Any binder at this site on the PilT domain-containing protein had to satisfy several kinds of chemistry at once: strand edges with backbone groups to pair, helices bearing nonpolar side chains, and loops rich in charge. This run began from a 70-residue minibinder. All structures and binding effects here were computed predictions, not experimental measurements.

Target sequence: MELLDDPTSEIYFSLASLWEIAIKSSLGKPDFDIDVEALEQGLIQVGCRMLAIELPHILKQAQYPFIHRDPFDRLLMAQAEVENVFFMTADTMILKYQKPYIIDVRSYKN

Starting binder: QRILIRVSYEDFLSDEKLTASLTRSEKERVFRKYIFEVLLDAAKSGRIRLSPEREEKFEEEIEKVKAARQ

The predicted pose of the binder on its target:
Amino acid sequence: MELLDDPTSEIYFSLASLWEIAIKSSLGKPDFDIDVEALEQGLIQVGCRMLAIELPHILKQAQYPFIHRDPFDRLLMAQAEVENVFFMTADTMILKYQKPYIIDVRSYKN
Amino acid sequence: QRILIRVSYEDFLSDEKLTASLTRSEKERVFRKYIFEVLLDAAKSGRIRLSPEREEKFEEEIEKVKAARQ
């Protein structure tokens, strides 16, 4: 219970990302037959944690401008904003929003 | 200090050099290896902070995937 003194980063992944994979698999998209349960367990085994989806996340993403149309990316950004956590991504379209909580995962960009 | 990572399997699949030769049973493990490599790079560049124990665990998982492919 006492992780308040831990100086290391807490790393989360979103249920929204797993949901996206599951939807695309159920739609029959090729190569989306990945074992989502095994993926989740493997991430937890190394200390990452699942970030659940809550109503405030849903309401926040609905307020975003219509610039980015991917509903899962909108929800991830909303989760980060509502939860006051950094959002780490390599997606150049998301990085173009230039929000202070969005971090480029790749150091090679320039 | 709290970081949400974007886990995009579709982006992973778009890297044909990495994914074209993978069997169904390899895809989940190689995708996790990819994620762990990204996190280790972020730690080495100072963008996140990992304990030495967690870094070792990421490296162990990466090596398991490499060994299984050999």
């Amino acid at each position: 219970m006492e992780l308040l003194d831990d100086p290391t980063s807490e790393i989360y992944f979103s249920l929204a990302s797993l949901w996206e994979i599951a939807i695309k698999s159920s739609l029959g998209k090729p190569d989306f037959d990945i074992d989502v349960e095994a993926l989740e367990q493997g991430l937890i085994q190394v200390g990452c944690r699942m970030l659940a989806i809550e109503l405030p996340h849903i309401l926040k993403q609905a307020q975003y401008p219509f610039i980015h149309r991917d509903p899962f990316d909108r929800l991830l950004m909303a989760q980060a904003e509502v939860e006051n956590v950094f959002f780490m991504t390599a997606d150049t379209m998301i990085l173009k929003y230039q929000k202070p909580y969005i971090i480029d995962v790749r150091s090679y960009k320039n | 200090q709290r970081i949400l990572i974007r886990v995009s399997y579709e982006d992973f699949l778009s890297d044909e050099k990495l994914t074209a030769s993978l069997t169904r049973s390899e895809k989940e493990r190689v995708f996790r290896k990819y994620i762990f490599e990204v996190l280790l790079d972020a730690a080495k560049s100072g963008r996140i902070r990992l304990s030495p124990e967690r870094e070792e665990k990421f490296e162990e998982e990466i090596e398991k995937v490499k060994a299984a492919r050999q």

The binder's first strand paired with target strands on both sides, around the target's Y12 and F86, while its second helix lay across the target's L39, L43 and V46. Each variant was compared with the incumbent, the best design up to then. Substitutions always refer to the binder.

The first variant combined R2->F and E10->Q. R2 had packed against the target's E10, Y12 and V85, while the binder's E10 formed salt bridges with the target's K24 and K29. Predicted affinity fell. Phenylalanine kept the packing, but glutamine only grazed the target's K24, so the missing charge was a plausible cause.

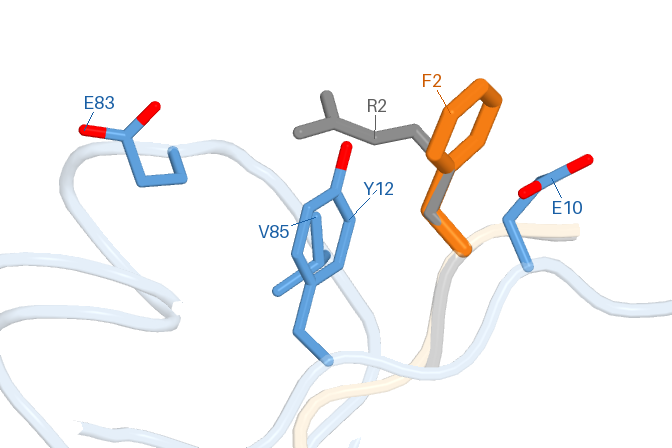
R2->F beside the target's E10, Y12, E83 and V85, with the old side chain gray, the new one orange and target residues blue. Here and below, any dashes link polar atoms that lie close in one sampled model; a bond that most other predictions lack is treated as absent in the text.

Next came V7->L, K27->R and F36->Y. V7's backbone had hydrogen-bonded to the target's S17, K27 had paired with its D31, and F36 had rested on its L43 and V46. The result was a predicted gain, and all three were kept. Leucine packed on the target's F13 and S17, arginine bonded to its P30 and D33 backbone, and tyrosine to its G42 backbone. Any of these could have helped.

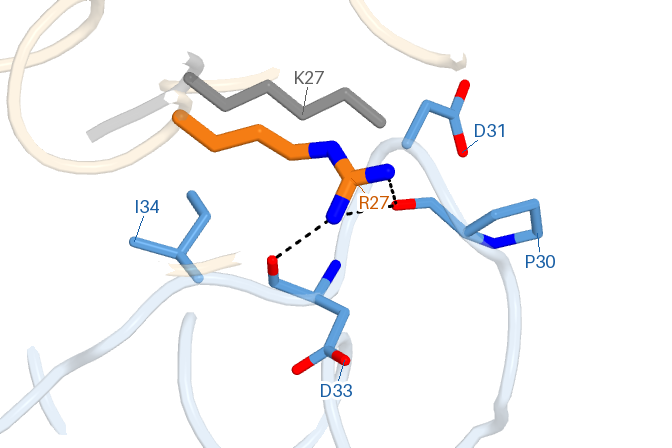
K27->R with the target's P30, D31, D33 and I34.

Q1->M and Y36->D altered a strand residue touching the target's E10 and F86, and the tyrosine over its V46. This variant ranked far lower, and the complex could not be modelled with confidence. A short carboxylate facing nonpolar surface was a reasonable suspect, though there were no reliable contacts to inspect.

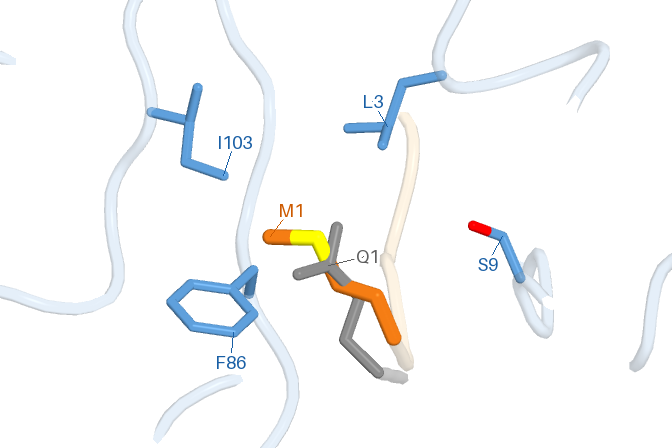
Q1->M near the target's L3, S9, F86 and I103.

R2->T, R27->N and Y36->E replaced an arginine bridged to the target's E10, another lying along its P30 loop, and the same tyrosine. A predicted loss followed. Threonine gave up the salt bridge, asparagine reached less of the loop, and glutamate scarcely met the target's V46. With contacts thinning at all three sites, the cost may have been shared.

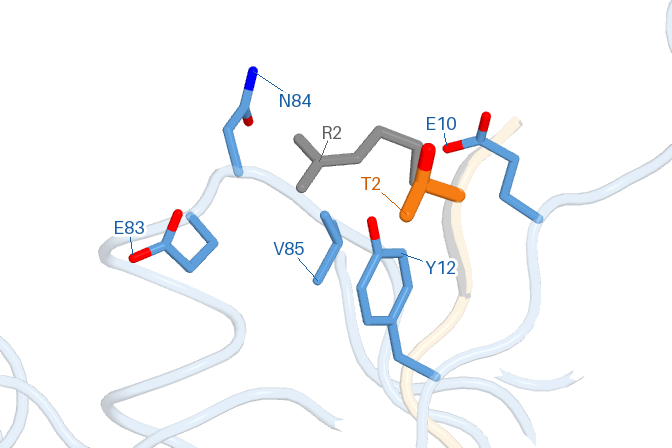
R2->T with the target's E10, Y12, E83, N84 and V85.

F31->Y and R49->K involved a ring on the target's I34 and L39 and an arginine paired with its D6. Predicted affinity held level, and the incumbent stayed. Tyrosine still touched the target's L39, and lysine lost the salt bridge but kept the backbone bonds to its S9, which perhaps mattered more.

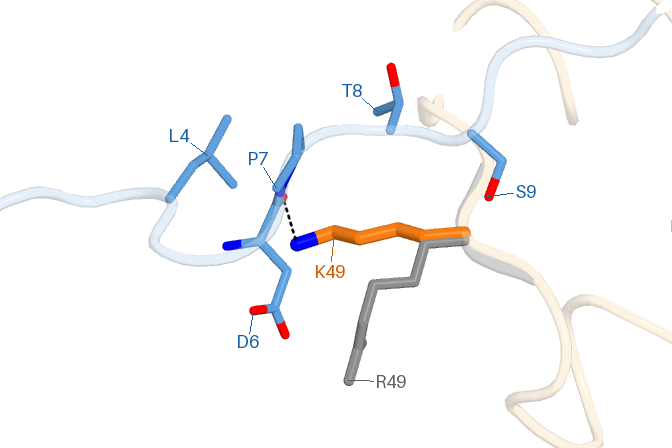
R49->K beside the target's D6, P7, T8 and S9.

Q1->R and I3->T changed residues paired with the target's strand at E10 and Y12, while F58->I changed a contact with its V46. The ranking hardly moved. Strand pairing survived, as backbone bonds often can, and isoleucine still covered the valine.

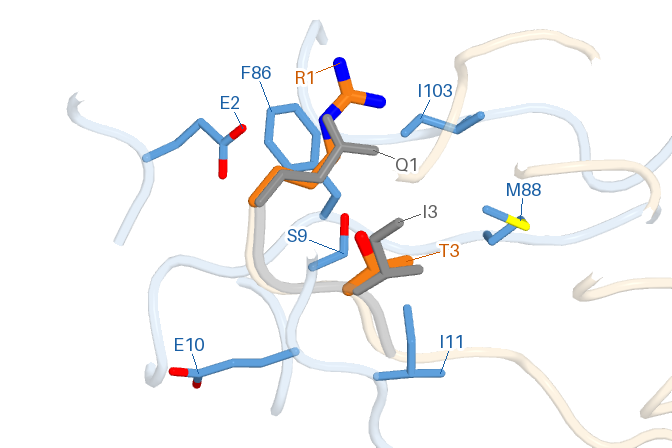
Q1->R and I3->T among the target's S9, E10, I11, F86 and M88.

R6->H and R54->Q removed two arginines, the first bridged to the target's E20 and D73, the second bonded to its S9 and G47 backbone. This pair ranked higher and became the incumbent. Histidine hydrogen-bonded to the target's S17 and packed on its L76 and F87; glutamine made only glancing contact. A compact side chain may have suited that partly nonpolar recess, though neither change was tested alone.

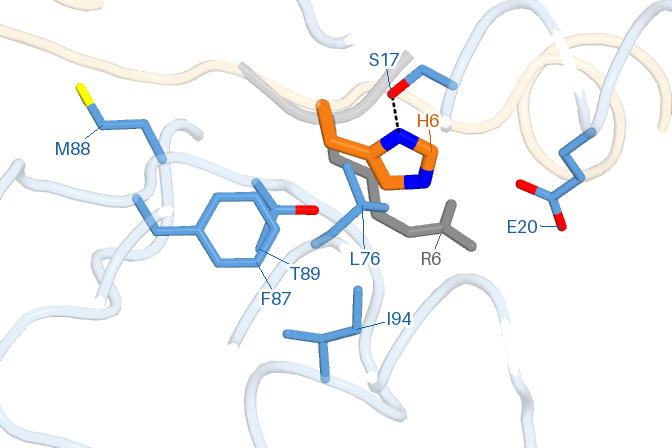
R6->H among the target's S17, E20, L76, F87 and T89.

E10->N and F58->N were then tried, where glutamate had paired with the target's K24 and phenylalanine had covered its V46. Predicted affinity fell sharply. N10 lost the salt bridge, echoing the earlier glutamine, while N58 set a polar amide against the valine. Both changes plausibly hurt.

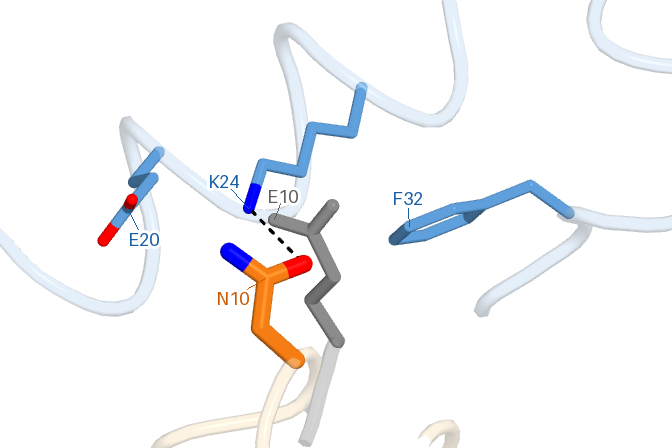
E10->N with the target's E20, K24 and F32.

I3->V and H6->Q affected an isoleucine on the target's S9 and M88 and the histidine bonded to its S17. There was no clear predicted change. Valine retained the strand pairing, and glutamine bonded instead to the target's D73 and T89, apparently a fair exchange.

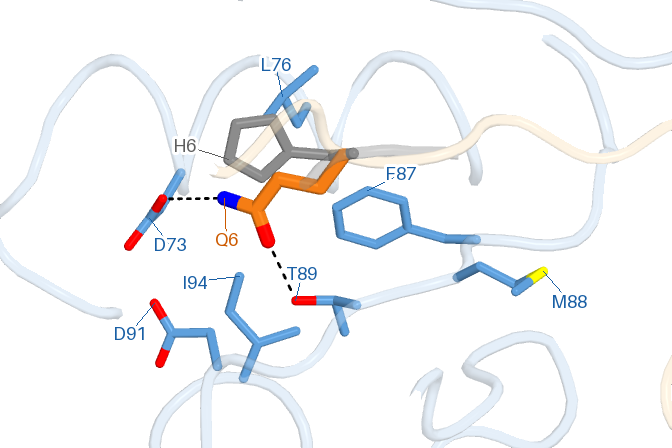
H6->Q among the target's D73, L76, F87 and T89.

H6->Q returned with E28->M and K57->T, at helix positions that had packed on the target's I34, A38 and L39, and on its V46, respectively. This variant ranked alongside the incumbent. Glutamine bonded as before and both helix positions kept their partners, suggesting that their charges contributed little.

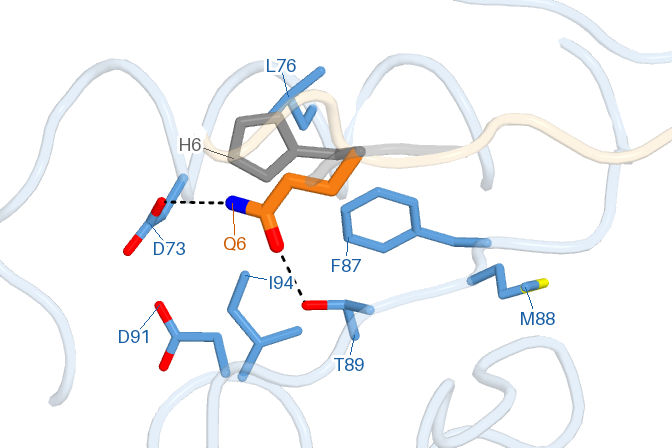
H6->Q with the target's D73, F87, M88, T89 and D91.

R49->K was paired with F58->V, altering the residue along the target's D6 and S9 and the ring on its V46. The combination ranked lower. Lysine kept the backbone bonds and valine still touched the target's V46. Since lysine had been tolerated earlier, valine's small size and modest helix propensity were the likelier explanation.

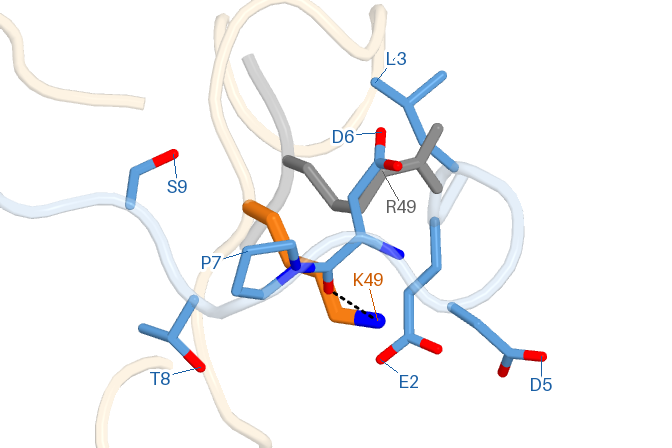
R49->K near the target's D5, D6, P7, T8 and S9.

Q1->M came back with S8->D. The glutamine had touched the target's S9 and E10, while the loop serine had no stable partner. Predicted affinity rose, and both were carried forward. Methionine packed on the target's F86, but aspartate sat near the like-charged target residue D91, so the contacts explained the gain poorly. The result did point to Y36->D as the trouble in the earlier methionine variant.

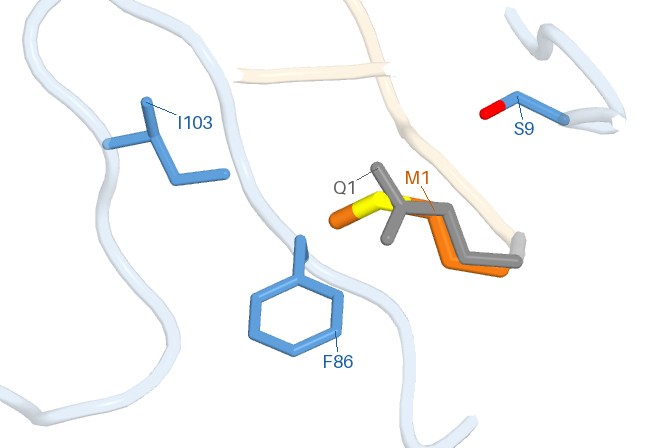
Q1->M with the target's S9, F86 and I103.

L13->Y and R47->M replaced a leucine on the target's D31 and F32 and an arginine bonded to its D104 backbone. They brought a predicted loss. Tyrosine found no lasting contact, and methionine traded the hydrogen bond for packing on the target's I103 and Y108. Either could have been responsible.

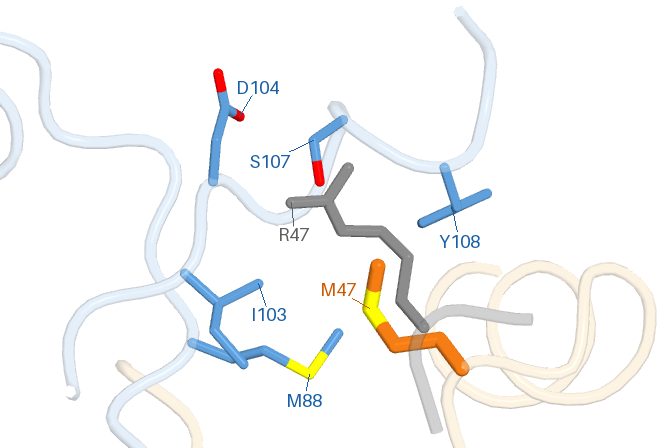
R47->M among the target's M88, I103, D104, S107 and Y108.

I3->V and I5->V shortened two strand residues touching the target's M88, and F58->M replaced the ring on its V46. Predicted affinity was essentially unchanged. Some strand packing disappeared, but the backbone pairing held and methionine maintained the valine contact, which was apparently enough.

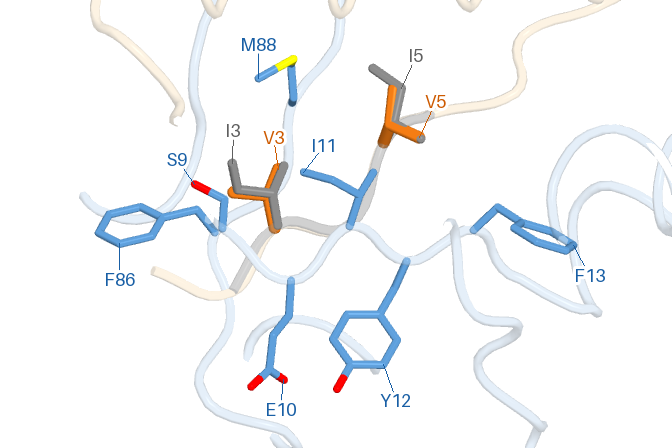
I3->V and I5->V beside the target's I11, Y12, F13 and M88.

I48->M and Q54->N changed a loop residue that brushed the target's S9 and M88 and a glutamine bonded to its S9 backbone. Neither a gain nor a loss was predicted. Methionine reached the target's I11 and asparagine bonded to its V46 backbone, suggesting that this edge accepted several arrangements.

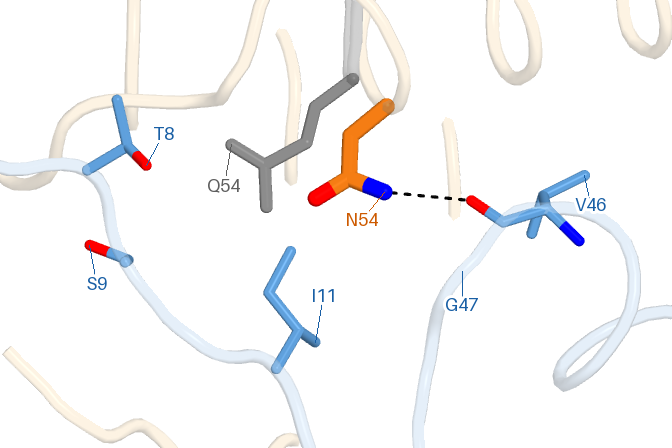
Q54->N near the target's T8, S9, V46 and G47.

M1->G and S51->A trimmed side chains resting on the target's F86 and T8. The variant ranked about the same. Alanine kept its contact, while glycine retained only the backbone bond, casting doubt on methionine's packing as the source of the earlier gain.

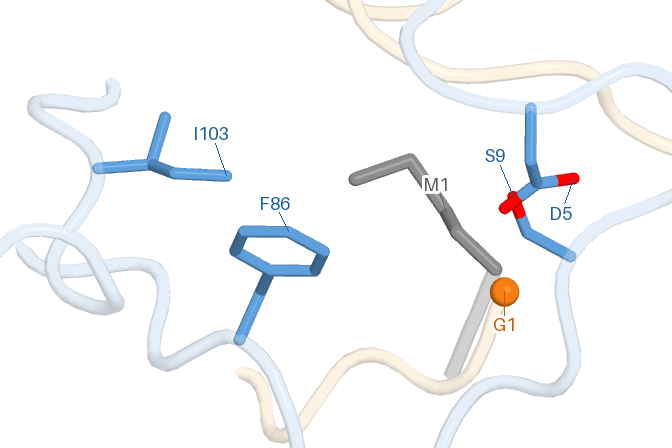
M1->G with the target's D5, S9, F86 and I103.

Y36->R and R49->M replaced the tyrosine on the target's G42, L43 and V46 and the arginine bonded through its backbone to the target's S9. The predicted loss was large. Methionine preserved those backbone bonds; arginine kept the bond to the target's G42 but lost its L43. A charge on this nonpolar patch was again suspect, although methionine could not be cleared.

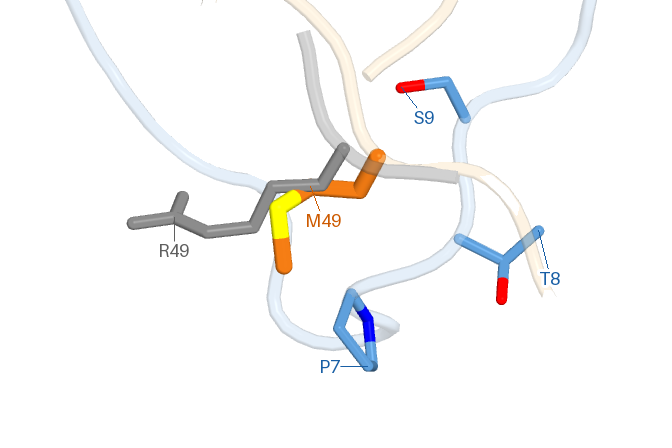
R49->M beside the target's P7, T8 and S9.

The best design overall carried Q1->M, R6->H, V7->L, S8->D, K27->R, F36->Y and R54->Q. It ranked far higher than the start, with a confidently predicted interface.

Final binder: MRILIHLDYEDFLSDEKLTASLTRSERERVFRKYIYEVLLDAAKSGRIRLSPEQEEKFEEEIEKVKAARQ

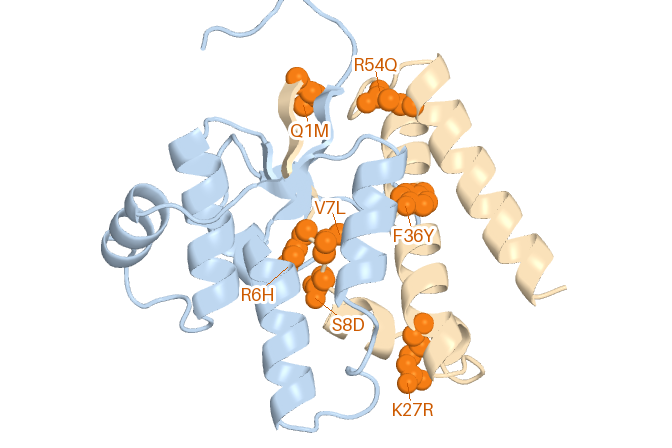
The whole final complex, with the target pale blue, the binder pale orange and side chains that differ from the start as orange spheres.

For this target, the predictions favored a binder strand at positions 1 to 6 that paired with the target's E10, Y12, F86 and M88. Side chains at binder positions 1, 3 and 5 were flexible choices, while the untested L4 packed extensively. Histidine or glutamine suited position 6, and leucine at 7 reached the target's F13.

Along the binder's helices, the favored pattern was glutamate at 10 facing the target's K24 and K29, leucine at 13 on its F32, and arginine at 27 beside its D31 and D33. The target's L43 and V46 patch was best served by an aromatic at binder position 36 and a sizeable nonpolar residue, such as phenylalanine, isoleucine or methionine, at 58. The predictions argued against a charge at 36, a neutral amide at 10, and asparagine or valine at 58, although each was seen only alongside other substitutions.